The binder, a 121-residue nanobody, covers a patch of strands and neighbouring loops on a TY-Chap N-terminal domain-containing protein from Intrasporangiaceae. The strands present tryptophans and arginines, while the loops mix acidic and nonpolar side chains. All structures here are computed, and every statement about binding is a prediction drawn from a modelled interface, not a measurement.

Target sequence: MTYAVELPARGPEDWAAWSASLAARIRSLGPEEDVLVSIPGVTRPHMLRQSRIFGLIPASMEDTSPWVRIRRDEEHAVAELIGSENFGGDYLLATEDEDRIDALGWRRPGNDPIEARIWSRWFPDDVPASAYLSLSDARAAADLVTRTLREVFVLTD

Starting binder: QLQLVETGGGLVKPGGSLRLSCVVSGFTVSLEPMAWVRQAPGKELEWVSSISQLGGSIYYEDSVKGRFTISTDNAKNTLYLQMSSLKPEDTAVYYCARVRAGPSGDYRIHWGQGTQVTVSS

Structure prediction before any mutation:
């Protein structure tokens, strides 16, 4: 089951309250449940399919919107963020934005052709101390997602 | 229960076409990175094609580019591999896979049982 959350293009009125609500949702996730956060009012062009037959079939171009998915994986929360076109992901990002996402603590995918072309972060990112997802890990995941959406993806005036 | 069930394999002559299907249950196919992987007799597993979450990016192994097409159908919760211009070297068991990143940069992969494709005159 996926809990869908749509943000306004400029973000929620109260980021702290939004983050606390997300943390509570993450804490309550069961196994195969996730949260999908999207910002449908923010779009960038993206090549949906590569050109085929040496350019004889043109590439398909469509708008994409940013998304973050948070899922439960046993004792971990896993945050997954739409990847940069610069490493084969689906969202057009400037290098400055990529650098900010790195600085926030997201991991880039490796070079393996089958790797998911997304940013990721595990909470905890090592062996869990307990047999269940802790409140502090749920809060840390919500905090990362909140800072990332606020600082990189929502529209600013 | 999470399940991946491949169908559509069979015997086909060189130059022929097949469409493989992978019906999934327990998750939404478009929200997961999905792949086709094959294993020819006596060979290691070979990644054939993958499709990103929400279908924004598609990758093919060089030997199948221009001949194979990966796609999803959300209404049927199904992953497809359309294969054309088949060659004897495409003979293999083809597996559907859900590919998730693991905590140390490894993969957590859920496999189907596979479907046999045999290309022979």
């Amino acid at each position: 089951m996926t809990y869908a959350v749509e943000l306004p293009a400029r973000g929620p009125e109260d980021w702290a309250a939004w983050s606390a609500s997300l943390a509570a949702r993450i804490r309550s996730l069961g196994p195969e449940e996730d949260v999908l956060v999207s910002i449908p009012g923010v779009t960038r062009p993206h090549m949906l399919r590569q050109s085929r037959i040496f350019g004889l079939i043109p590439a398909s171009m469509e708008d994409t919107s940013p998304w973050v998915r948070i899922r439960r994986d046993e004792e971990h929360a896993v945050a997954e963020l739409i990847g940069s076109e610069n490493f084969g992901g689906d969202y057009l990002l400037a290098t400055e934005d990529e650098d900010r996402i790195d600085a926030l603590g997201w991991r880039r995918p490796g070079n393996d052709p089958i790797e998911a072309r997304i940013w990721s972060r595990w909470f905890p990112d090592d062996v869990p101390a307990s047999a269940y997802l802790s409140l502090s890990d749920a809060r840390a995941a919500a905090d990362l997602v909140t800072r990332t959406l606020r600082e990189v993806f929502v529209l600013t005036d | 229960q999470l399940q991946l069930v491949e169908t559509g394999g069979g015997l086909v002559k060189p130059g022929g076409s097949l469409r493989l299907s992978c019906v999934v249950s327990g998750f939404t196919v478009s929200l997961e990175p999905m792949a086709w992987v094959r294993q020819a007799p006596g060979k290691e597993l070979e990644w054939v094609s993958s499709i990103s979450q929400l279908g924004g990016s598609i990758y093919y192994e060089d030997s199948v580019k221009g001949r194979f097409t990966i796609s999803t159908d959300n209404a049927k919760n199904t992953l497809y591999l359309q294969m054309s211009s088949l060659k004897p070297e495409d003979t293999a068991v083809y597996y559907c896979a859900r590919v998730r990143a693991g905590p140390s940069g490894d993969y957590r992969i859920h496999w189907g049982q596979g479907t046999q494709v045999t290309v022979s005159s």

Numbering runs sequentially along each chain and follows no antibody scheme. Of the binder's three recognition loops, CDR1 starts out against target Arg69 and Ala116, CDR2 against target Trp67 and Asp90, and CDR3 against target Glu32, Arg71, Asp73 and Trp122. Each design is made from, and compared with, the best one so far, called the template.

The Pro33 to Asn variant is predicted to bind the target far better. In CDR1, proline rests against target Ala116; asparagine keeps that contact and adds a hydrogen bond to the backbone of target Ile114. Its short amide probably suits a backbone group that proline cannot satisfy. Although some hydrogen bonds disappear elsewhere, this design becomes the template.

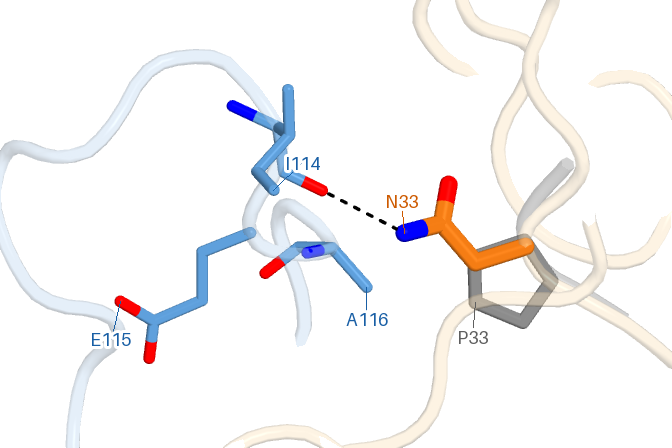
Pro33 to Asn, with the old side chain in gray, the new one in orange, and target Ile114, Glu115 and Ala116 in blue. Dashes in these pictures mark polar contacts in a single prediction; the description keeps to bonds found in a majority of the models.

With Arg100 to Lys, predicted affinity falls below the template's. Both CDR3 side chains lie against target Arg71, close to the like charges of that residue and target Arg69. These unchanged contacts do not explain the loss, but positive charge alone appears insufficient.

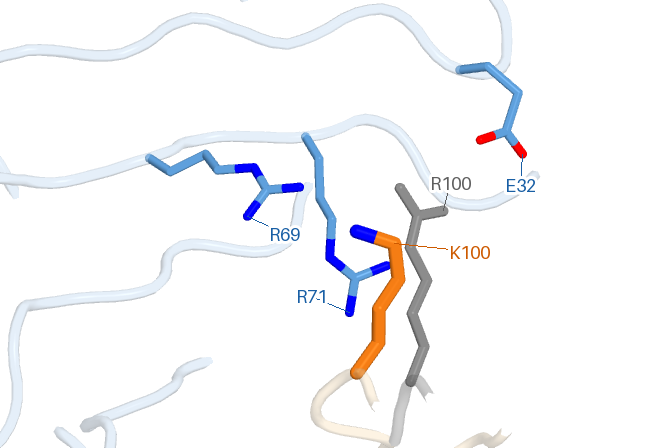
Arg100 to Lys, with target Glu32, Arg69 and Arg71.

On swapping Asn33 to Leu, modelled binding goes down. Leucine meets target Glu115 but gives up the contact with target Ala116 and the hydrogen bond to target Ile114. It is close to asparagine in size, so the missing polar group is a likely cause.

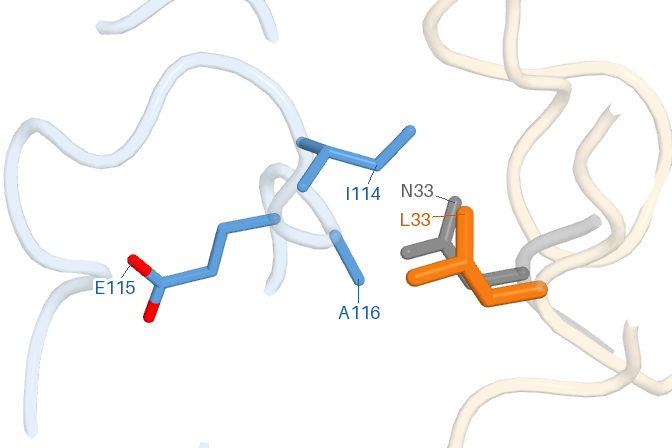
Asn33 to Leu, with target Ile114, Glu115 and Ala116.

The Asn33 to Arg variant is expected to bind the target worse. Arginine hydrogen-bonds to the backbone of both target Ile114 and Glu115, yet CDR2 loses contacts with target Leu36, Asp90 and Ile118. Accommodating the longer side chain may cost more elsewhere than it gains locally.

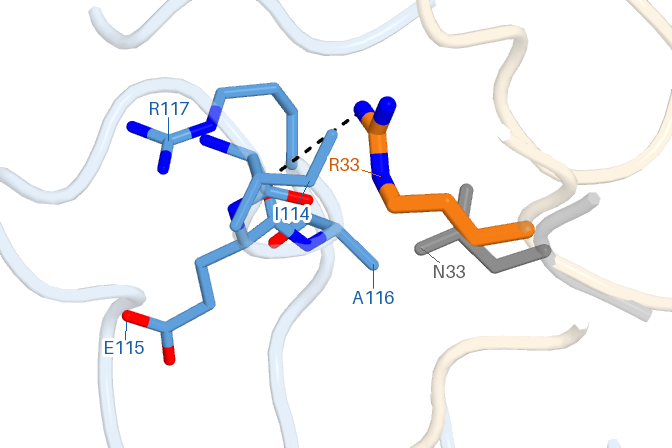
Asn33 to Arg, beside the target loop from Ile114 to Arg117.

With Arg100 to Gly and Gly102 to Ala together, predicted affinity stays about level. Glycine gives up the contact with target Arg71, while position 102 only brushes target Trp122 before and after. The binder shifts, and CDR2 trades some contacts for new hydrogen bonds to target His46 and Asp90, which may compensate. Neither swap is carried forward.

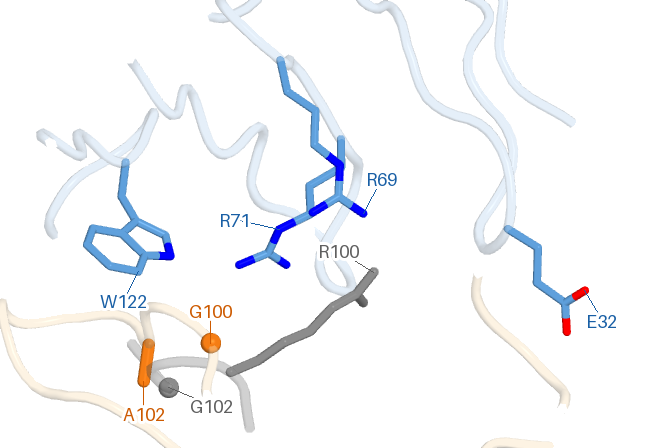
Arg100 to Gly and Gly102 to Ala, with target Glu32, Arg69, Arg71 and Trp122.

On swapping Gly55 to Ala and Ala101 to Ser, computed binding goes up. Position 55 in CDR2, previously without a steady partner, now grazes target residues including Trp67, Asp90 and Ile118. In CDR3, serine settles against target Trp122, which alanine only skimmed. Binder Leu54 also gains a backbone hydrogen bond to target Trp67, although binder Asn33 and Gln53 lose some packing. A closer fit of either loop could be responsible, so neither swap earns sole credit. Both enter the template.

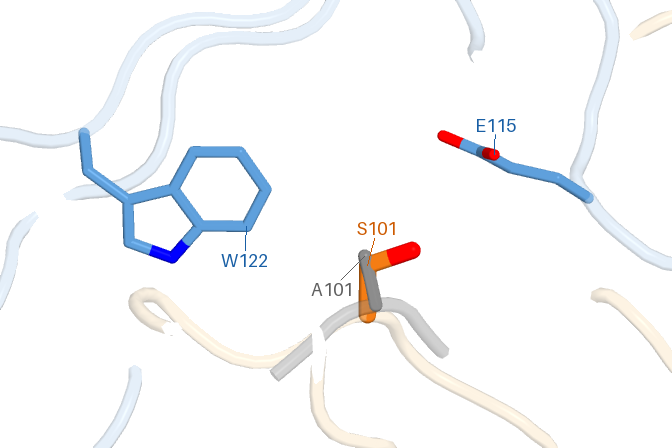
Ala101 to Ser, with target Glu115 and Trp122.

The Arg100 to Ala variant is predicted to bind less well than this new template. Alanine scarcely reaches target Arg71, and the salt bridge from binder Arg98 to target Glu32 is lost. Arginine may help hold its neighbours in this pose; the earlier glycine design tolerated its removal, but with a second swap and a shifted binder.

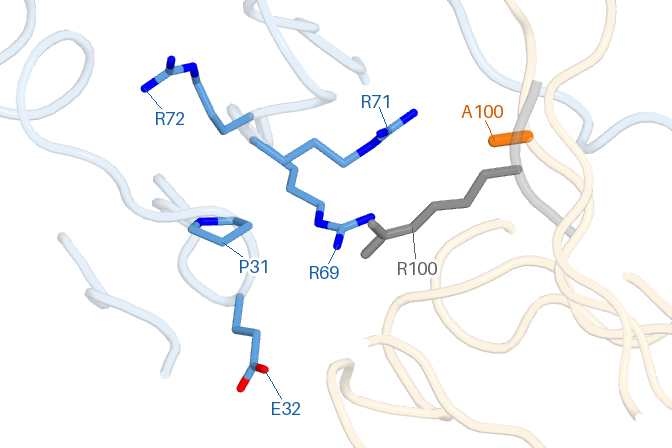
Arg100 to Ala, with target Pro31, Glu32, Arg69, Arg71 and Arg72.

With Asn33 to Arg and Ser57 to Gln, the template's predicted affinity is roughly retained. Arginine preserves the hydrogen bond to the target Ile114 backbone. Glutamine reaches from CDR2 to press against target Ala116 and Arg117, which serine only grazed, and bonds to the latter's backbone. This may offset the cost seen earlier for arginine alone, though the templates differ. The pair is not kept.

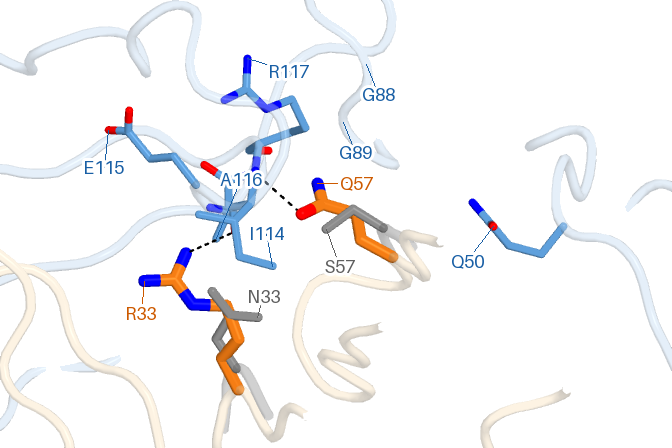
Asn33 to Arg and Ser57 to Gln, with target Gln50, Gly88, Gly89 and Ile114 through Arg117.

On swapping Gly102 to Pro, modelled binding stays about the same. Proline turns a glancing contact with target Trp122 into a firmer one, but binder Pro103 comes away from target His76. The changes may cancel, and the template keeps glycine.

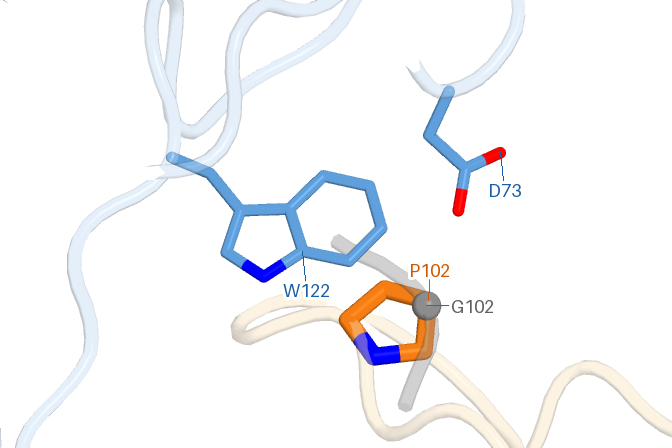
Gly102 to Pro, with target Asp73 and Trp122.

The Met34 to Val variant is expected to bind the target about as well. Neither side chain at this CDR1 position makes lasting contact with the target, which probably explains the tolerance. The template is unchanged.

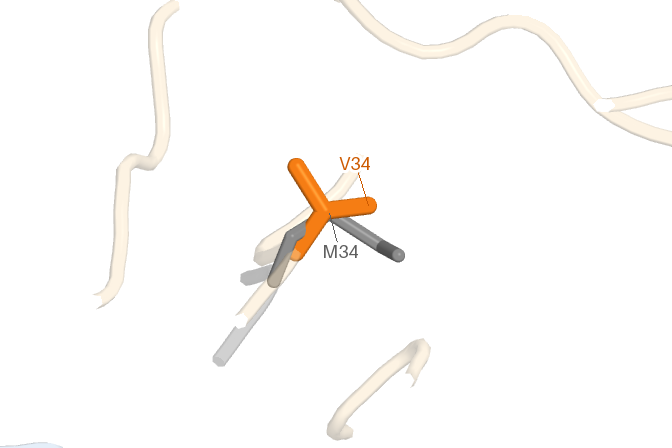
Met34 to Val, with no target residue near enough to be drawn.

With Gly102 to Leu, predicted affinity improves over the template. Glycine skims target Trp122, and leucine makes only light contact with it and target Asp73. The clearer gains lie nearby: the backbone of binder Pro103 hydrogen-bonds to target Arg107, and binder Arg108 lies against target Glu74. Leucine may therefore act by favoring a useful CDR3 shape. This design becomes the template.

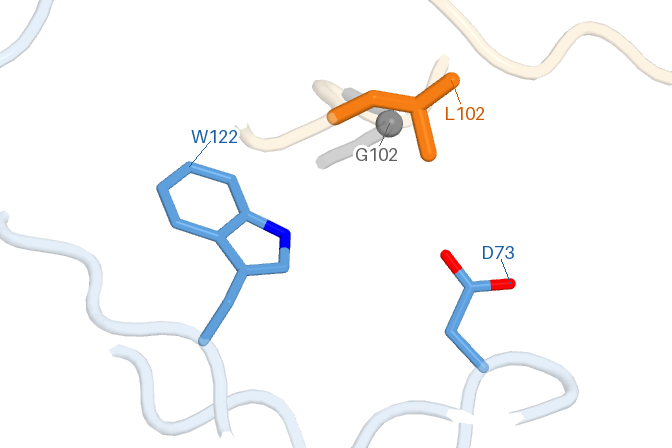
Gly102 to Leu, with target Asp73 and Trp122.

On swapping Asn33 to Pro and Leu54 to Phe, computed binding drops sharply. Proline removes the hydrogen bond to target Ile114. Phenylalanine still meets target Trp67 but loses leucine's backbone hydrogen bond to it and the contact with target Arg69; CDR3 loosens too. The earlier comparison at position 33 implicates proline, but phenylalanine's share cannot be separated.

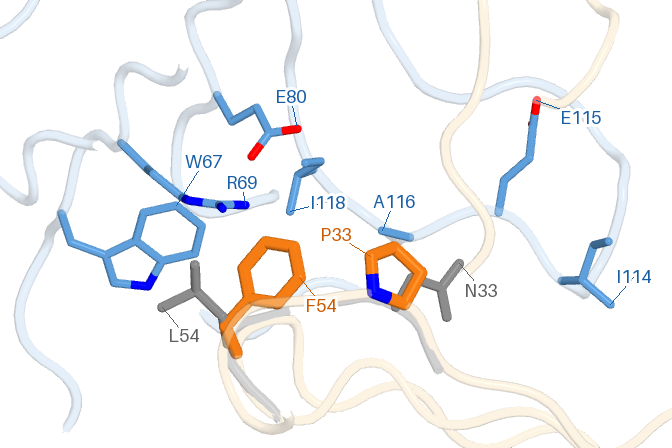
Asn33 to Pro and Leu54 to Phe, with target residues including Trp67, Arg69, Ile114 and Ala116.

The variant combining Leu54 to Tyr and Leu102 to Tyr is predicted to bind far worse. Binder Tyr54 rests against target Leu36 and Trp67 but, like phenylalanine, loses the backbone hydrogen bond and the target Arg69 contact. Binder Tyr102 engages target Trp122 more fully, while the pose moves and binder Ser101 and Pro103 lose contacts. One or both rings may be too bulky for the template's arrangement.

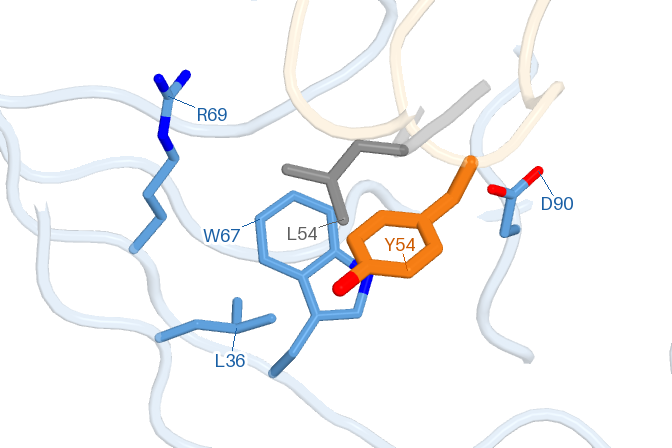
Leu54 to Tyr, with target Leu36, Trp67, Arg69 and Asp90.

With Arg98 to Tyr, predicted affinity is greatly diminished. This CDR3 arginine forms a salt bridge with target Glu32, whereas neutral tyrosine finds no steady partner. The binder shifts, rearranging its contacts around target Pro113 and Ile114, which suggests that the charge pair anchors the pose.

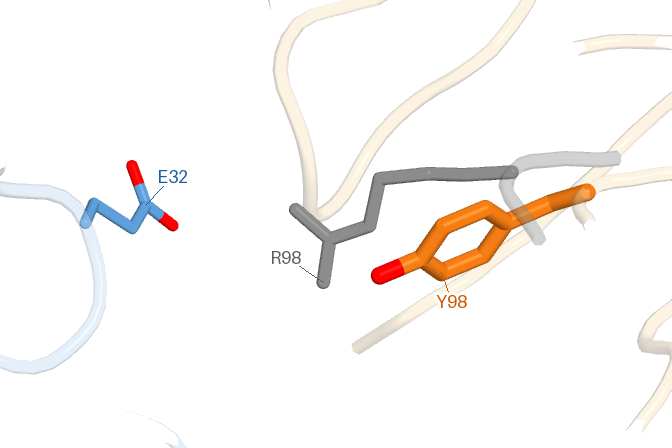
Arg98 to Tyr, with target Glu32.

On swapping Arg100 to Tyr, modelled binding falls steeply. In the current template, arginine lies along target Arg71 and forms a salt bridge with target Asp73. Tyrosine cannot supply that charge, but this design cannot be placed reliably on the target, so any structural explanation is uncertain.

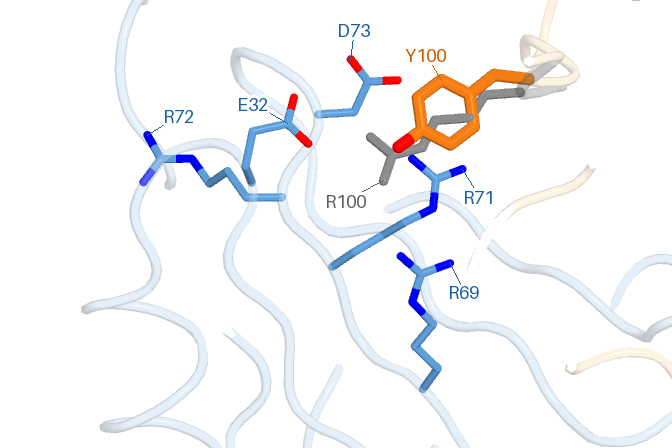
Arg100 to Tyr, with target Glu32, Arg69, Arg71, Arg72 and Asp73.

The best design overall carries Pro33 to Asn, Gly55 to Ala, Ala101 to Ser and Gly102 to Leu. It is predicted to bind far better than the starting binder, and its interface is modelled with confidence.

Final binder: QLQLVETGGGLVKPGGSLRLSCVVSGFTVSLENMAWVRQAPGKELEWVSSISQLAGSIYYEDSVKGRFTISTDNAKNTLYLQMSSLKPEDTAVYYCARVRSLPSGDYRIHWGQGTQVTVSS

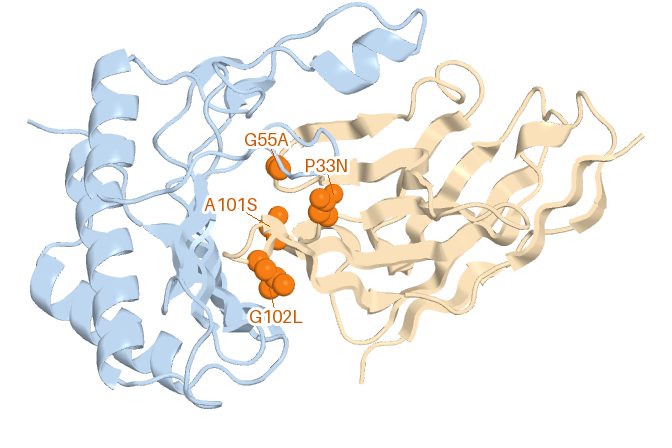
The final complex, with the target in pale blue, the binder in pale orange and the side chains that differ from the start as orange spheres.

Against this target, the predictions favor a short polar side chain at binder position 33, where asparagine bonds to the backbone of target Ile114. Binder Trp47, Ser50, Tyr59 and Tyr107 gather around the same isoleucine, though none was varied. The predictions also favor arginine at binder positions 98 and 100, paired with target Glu32 and Asp73, even though position 100 sits near target arginines. Binder Arg108 adds salt bridges to target Asp73 and Glu74, and binder Glu32 pairs with target Arg69.

Around the target's tryptophans, the favored binder has Leu54 against Trp67, and Ser101 and Pro103 against Trp122. The small residues Ala55 and Ser101 are supported only as a pair, while Leu102 seems to help through its neighbours. The predictions disfavor proline or leucine at binder position 33, arginine there on its own, tyrosine at 98, and lysine, alanine or tyrosine at 100. Aromatic rings at 54 and 102 also warrant caution, although they appear only in double swaps. Extra contacts from one side chain are a poor guide to predicted binding when the rest of the interface loosens.